# A nanobody against Dendrobium reverse transcriptase

The target is a reverse transcriptase from Dendrobium, possibly just one domain of it.

Target sequence: MKPRHILVGDLVLRSIEAAGKGPQQNKLSPLWEGPYLVAAMVKPGTFKLKDAEGKMLPRTWNIENLRKYYQ

Starting nanobody, numbered sequentially along the chain: EVQLVESGGGQVETGGSLRLSCQASGSTSGILSMAWFRQRPGKEREFVATIYIRVGLTTYGSSVKGRFTISRDNAKSTVYLQMNSLKPEDTAVYYCYANGLIGESWGQGTQVTVSS

Every structure and binding verdict here is predicted, and none has been measured.

## 1. Y52G

We begin in the binder's CDR2 with Y52G, which ranks lower than the starting design, our incumbent. The tyrosine rests against target L11, and with glycine there the complex cannot be placed reliably. Removing the ring probably takes away hydrophobic contact and loosens the loop.

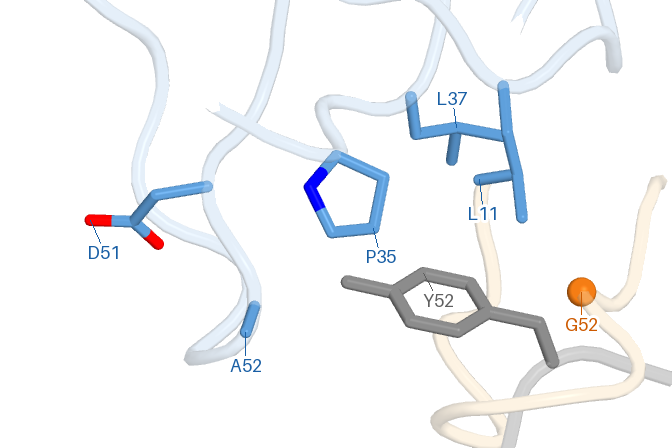
Y52G near target L11, P35, L37, D51 and A52, with the old side chain in gray, the new in orange and the target's residues in blue. Here and below, any dashes link polar atoms that lie close in one sampled model; some don't hold up in repeat predictions, and the text doesn't count them.

## 2. V55I

Further along CDR2, V55I is predicted to bind worse. The valine touches target L11 and Q71, while the isoleucine mutant yields no trustworthy arrangement. The contacts don't tell us why one extra carbon matters.

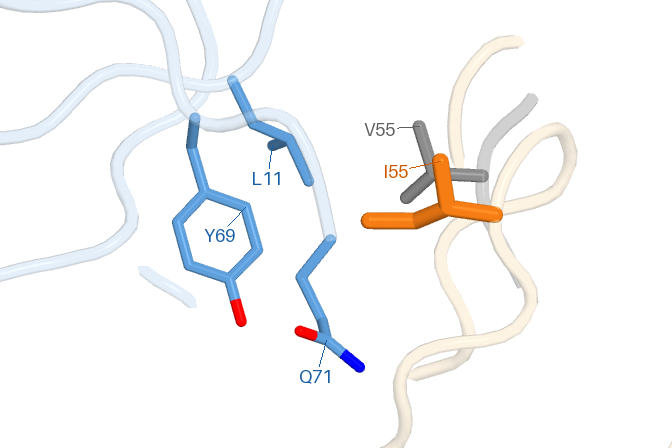
V55I beside target L11, Y69 and Q71.

## 3. N99F

Moving to CDR3, N99F ranks higher. The asparagine contacts only target K50, with a hydrogen bond. Phenylalanine gives up that bond but spreads across target L37, A39 and K50, while binder Y97 takes over hydrogen bonding to the lysine.

These three strand residues offer plenty of hydrocarbon, including the lysine's long stem, which is probably why a ring suits them. This mutant becomes the incumbent.

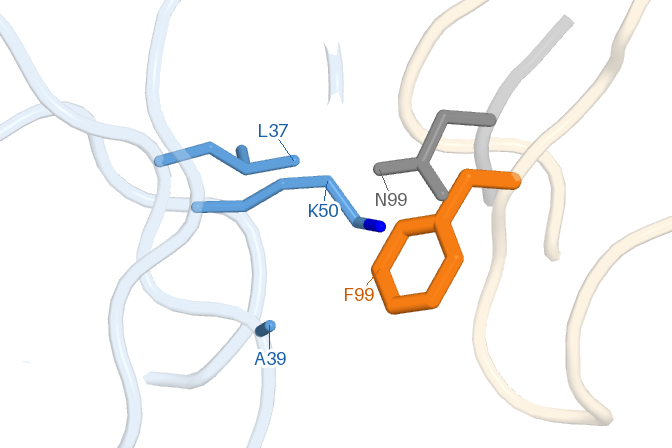
N99F with target L37, A39 and K50.

## 4. L57F

Back in CDR2, L57F ranks about level with the incumbent. The leucine now lies against target L11, and phenylalanine extends that to P35, Y69 and Q71, although binder T59 loses touch with target A52. Wider contact brings no net gain, so the leucine stays.

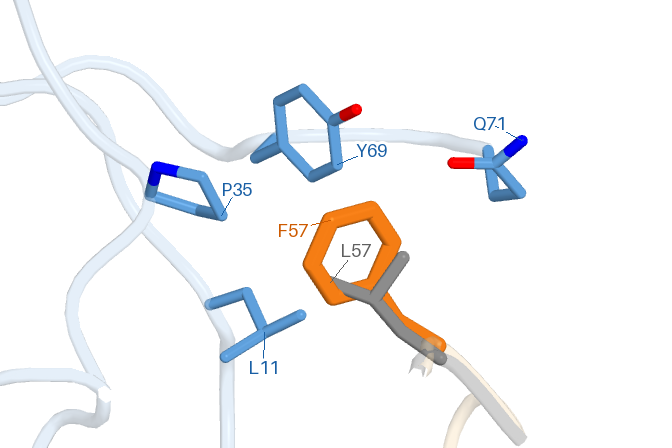
L57F among target L11, P35, Y69 and Q71.

## 5. V55G and F99D

Pairing V55G in CDR2 with F99D in CDR3 is expected to hurt badly. In the incumbent, V55 touches target L11 and Q71 and makes a backbone hydrogen bond to the latter, while F99 covers target L37, A39 and K50. The mutant has no dependable binding geometry. Two hydrophobic side chains go at once, so we cannot divide the blame.

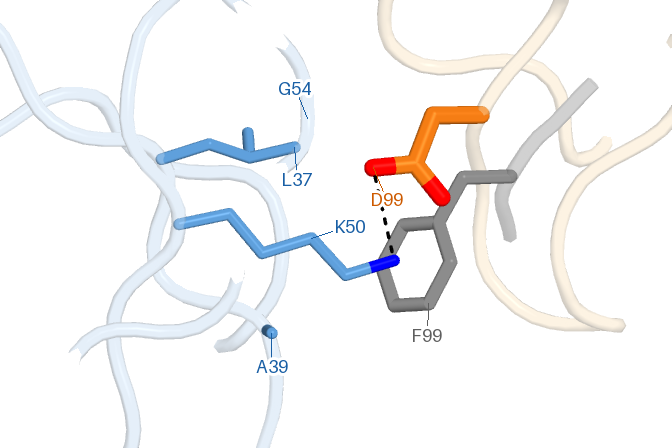
F99D near target L37, A39, K50 and G54.

## 6. Y52H

The CDR2 swap Y52H is far inferior by the score. The tyrosine now spans target L11 and L37, and with histidine the docking becomes uncertain. Taken with the glycine result, this suggests that the two leucines want a large hydrophobic face, which a smaller, more polar ring cannot supply.

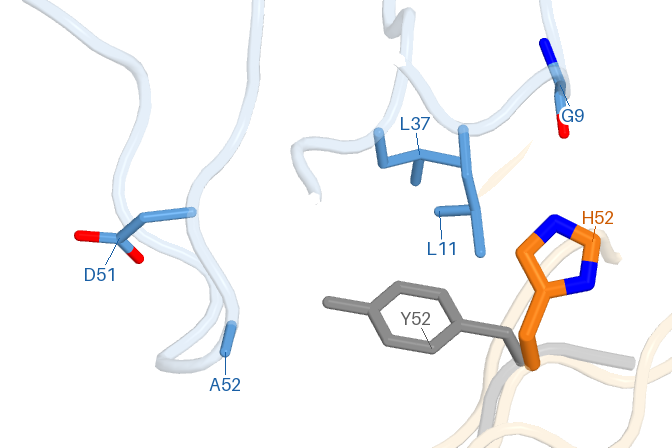
Y52H, laid onto the earlier design's pose, near target G9, L11, L37, D51 and A52.

## 7. T59L and Y97W

Together, T59L in CDR2 and Y97W in CDR3 leave predicted binding about unchanged. Leucine only grazes target A52, where threonine sat snugly. Tryptophan trades the tyrosine's hydrogen bond to target K50 for packing against K50 and G54.

Elsewhere, binder L57 reaches target Y69, and binder T50 loses its hydrogen bond to the backbone of target A52. Gains and losses may cancel, and neither swap is kept.

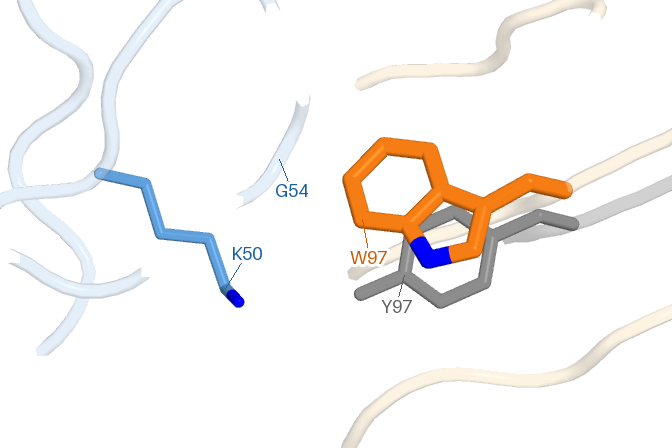
Y97W beside target K50 and G54.

## 8. S33T and T59I

Combining S33T in CDR1 with T59I in CDR2 is predicted to bind better. Binder residue 33 just brushes target L37, before and after. Isoleucine keeps the contact with target A52 and adds P35, both nonpolar loop residues. Binder Y52 also reaches target A52, though Y97 loses its bond to target K50.

The visible change is at 59, but neither swap is tested alone, so the credit stays shared. Both enter the incumbent.

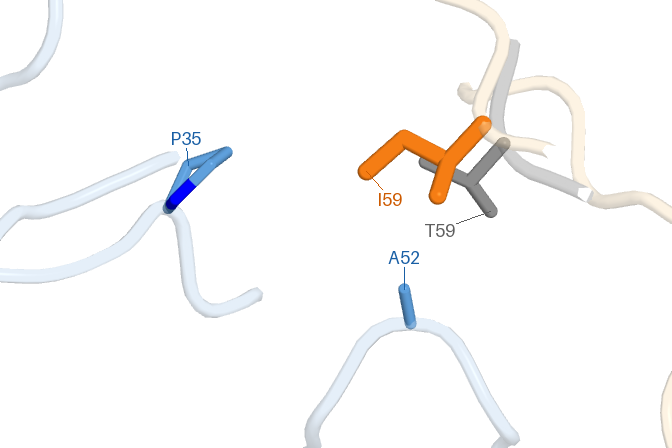
T59I with target P35 and A52.

## 9. F99D

On its own, F99D in CDR3 ranks lower. Aspartate forms a salt bridge with target K50, and so does binder E104. But the ring's coverage of target L37 and A39 is gone, and binder Y52 slips off L37 too. An exposed charge pair competes with water, and apparently cannot repay that lost packing.

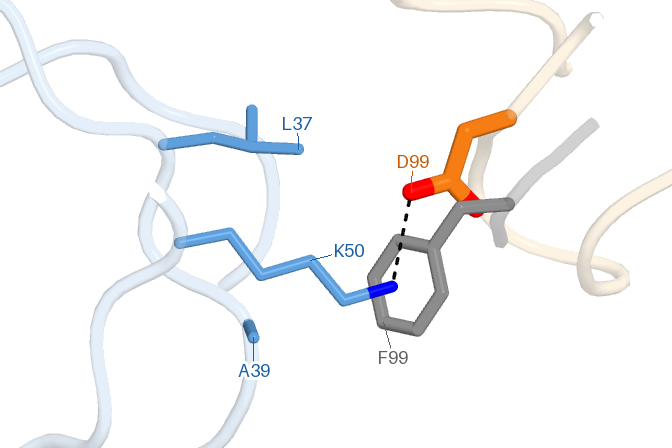
F99D facing target L37, A39 and K50.

## 10. L32A

In CDR1, L32A is predicted to bind much worse. Leucine fits against target G9 and L37, which alanine scarcely reaches. Glycine has no side chain, so the binder probably has to supply the bulk here. New contacts from binder L101 to target V8 and binder E104 to target K50 don't compensate.

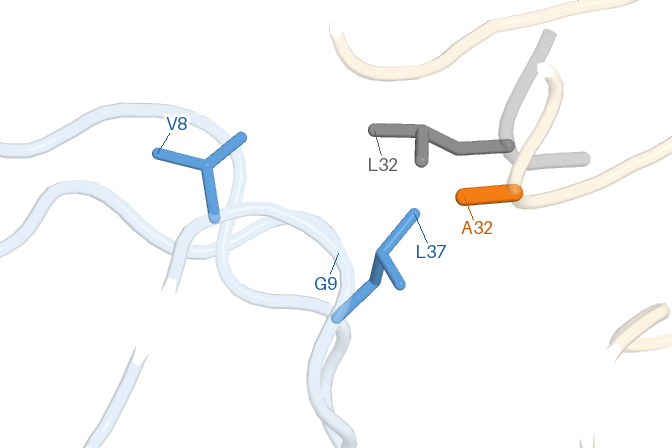
L32A near target V8, G9 and L37.

## 11. V55Q

The CDR2 swap V55Q is superior by the score. By now the valine only skims target L11 and Q71. Glutamine lies along L11 and hydrogen bonds to the backbone of target G9, while binder L57 picks up target Q71.

A flexible stem with a polar tip seems to offer what neither valine nor isoleucine can: a partner for that backbone. We carry this mutant forward as the incumbent.

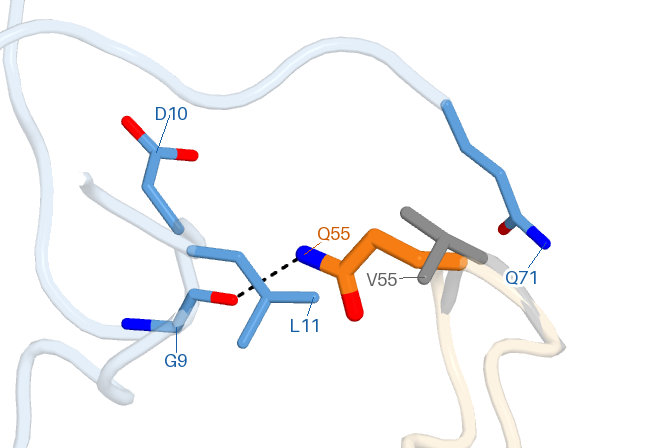
V55Q with target G9, D10, L11 and Q71.

## 12. F99D and G100P

Two neighboring CDR3 swaps, F99D and G100P, are together expected to hurt. Aspartate sits against target K50 and pairs with its charge, but abandons target L37 and A39. Binder residue 100 makes no lasting target contact as glycine or proline. Proline might stiffen the loop, but it does not rescue the aspartate.

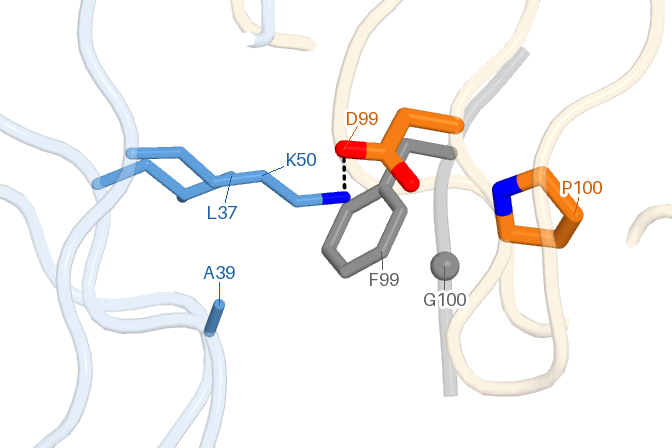
F99D and G100P near target L37, A39 and K50.

## 13. T50F

In CDR2, T50F ranks far lower. The threonine is only lightly in contact with target A52, yet with phenylalanine no convincing complex emerges. The ring may simply be too large: light contact need not mean spare room.

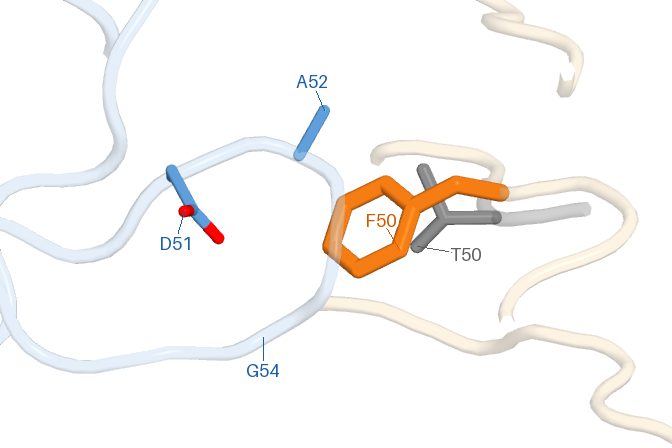
T50F near target D51, A52 and G54.

## 14. L32V and F99D

The mutant with L32V in CDR1 and F99D in CDR3 is predicted to bind far worse. Valine retains target G9 and L37 and adds L11. Aspartate touches target L37 and forms a salt bridge with K50, but misses A39.

CDR2 shifts too: binder Y52 leaves target L37 for P35 and A52, and binder R54 and Q55 lose their hydrogen bonds to the backbone of target V8 and G9. The drop exceeds the earlier one for F99D alone, hinting that valine adds a cost, though the incumbent has since changed.

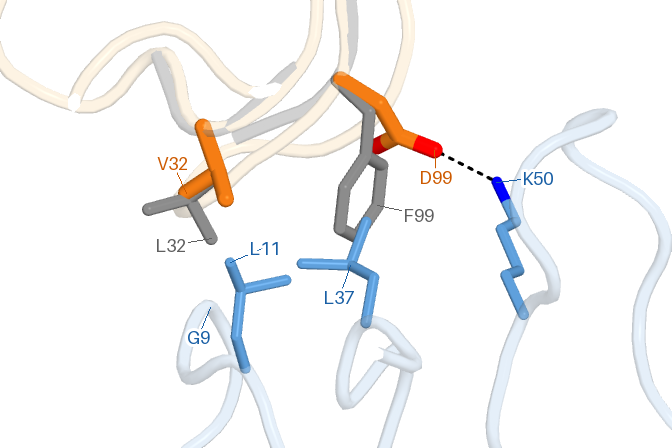
L32V and F99D, with the old binder laid onto the new pose, near target G9, L11, L37 and K50.

## 15. F99T

In CDR3, F99T is inferior by the score. Threonine hydrogen bonds to target K50 but lacks the ring's reach over L37 and A39, and binder R54 loses its bond to the backbone of target V8. Like asparagine and aspartate, it serves the lysine and trails phenylalanine, so hydrophobic coverage is the likely difference.

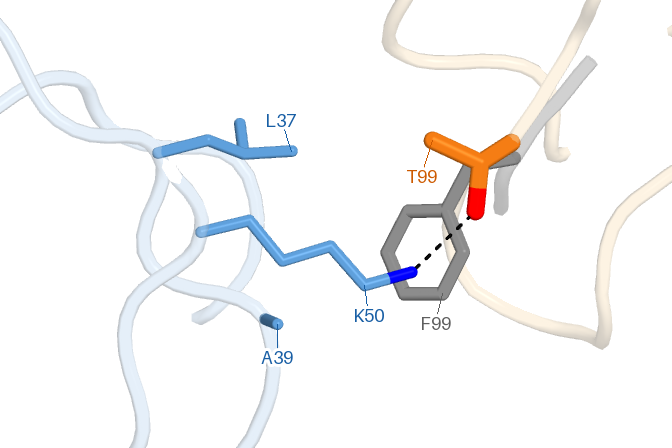
F99T with target L37, A39 and K50.

## 16. L32Y

The CDR1 swap L32Y is expected neither to help nor to hurt. Tyrosine keeps target G9 and L37 and adds V8, but binder R54 loses its bond to that valine's backbone, and binder L57 lets go of target Q71. The site seems to accept extra bulk without rewarding it, so we keep leucine.

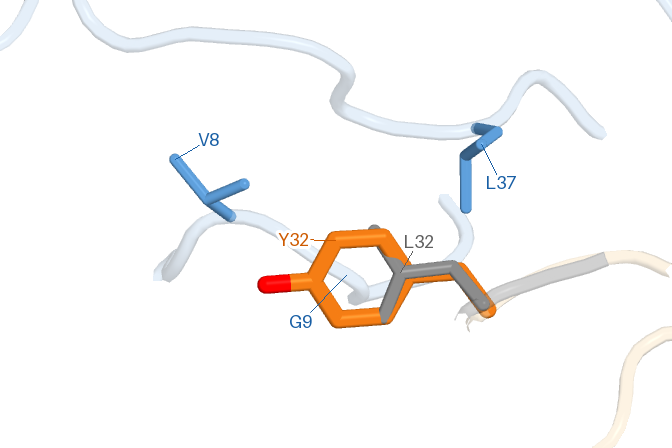
L32Y beside target V8, G9 and L37.

## 17. T28V and Q55V

With T28V in CDR1 and Q55V in CDR2, the mutant ranks lower. Binder residue 28 has no consistent target contact either way. Restoring valine at 55 removes the hydrogen bond to target G9 and leaves only glancing contact with target L11 and Q71, and binder L57 comes off L11. This fits the earlier gain from glutamine, although T28V may contribute.

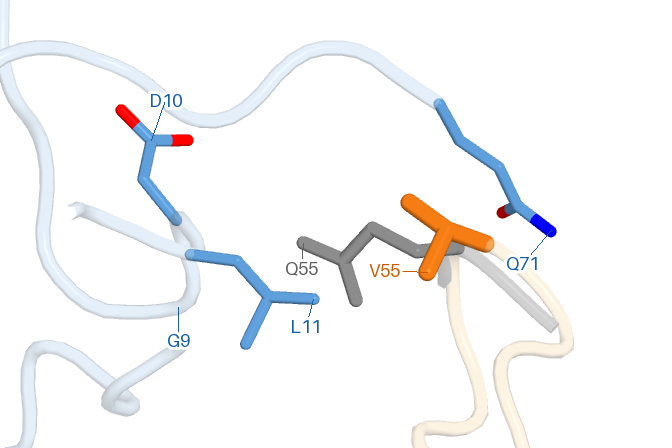
Q55V near target G9, D10, L11 and Q71.

## 18. I59M

In CDR2, I59M is about equal by the score. Both side chains rest on target A52, which suggests that either hydrophobic shape will do. The incumbent keeps its isoleucine.

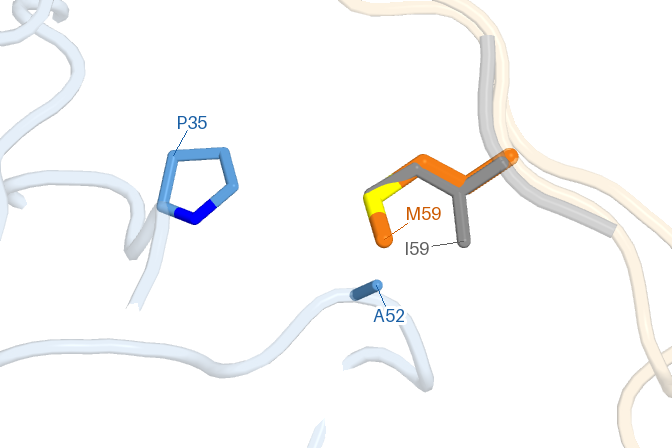
I59M beside target P35 and A52.

## What this target wants

The best design is mutant 11, carrying S33T, V55Q, T59I and N99F. It ranks far higher than the start, and its interface is predicted with confidence.

Its sequence: EVQLVESGGGQVETGGSLRLSCQASGSTSGILTMAWFRQRPGKEREFVATIYIRQGLTIYGSSVKGRFTISRDNAKSTVYLQMNSLKPEDTAVYYCYAFGLIGESWGQGTQVTVSS

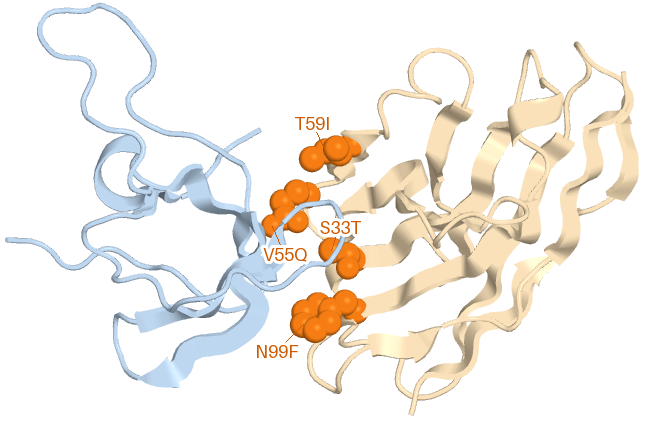
The whole final complex, with the target in pale blue, the binder in pale orange and the side chains that differ from the start as orange spheres.

The predictions favor covering the target's hydrophobic strand surface from all three binder loops. That means leucine or tyrosine at 32 against target G9 and L37, tyrosine at 52 across target L11 and L37, and phenylalanine at 99 over target L37, A39 and K50.

Around that core, they favor glutamine at binder 55, bonding to the backbone of target G9 beside the bond from binder R54 to target V8. Leucine or phenylalanine serves at binder 57 near target L11 and Q71, and isoleucine or methionine at 59 against target A52. Binder F47 rests on target E53, and binder E104 pairs with target K50 without displacing the ring at 99.

They argue against shrinking binder 32 or 52, against isoleucine at 55, and against a bulky ring at 50. And they consistently disfavor trading the hydrophobic coverage at 99 for a hydrogen bond or salt bridge to the target's lysine.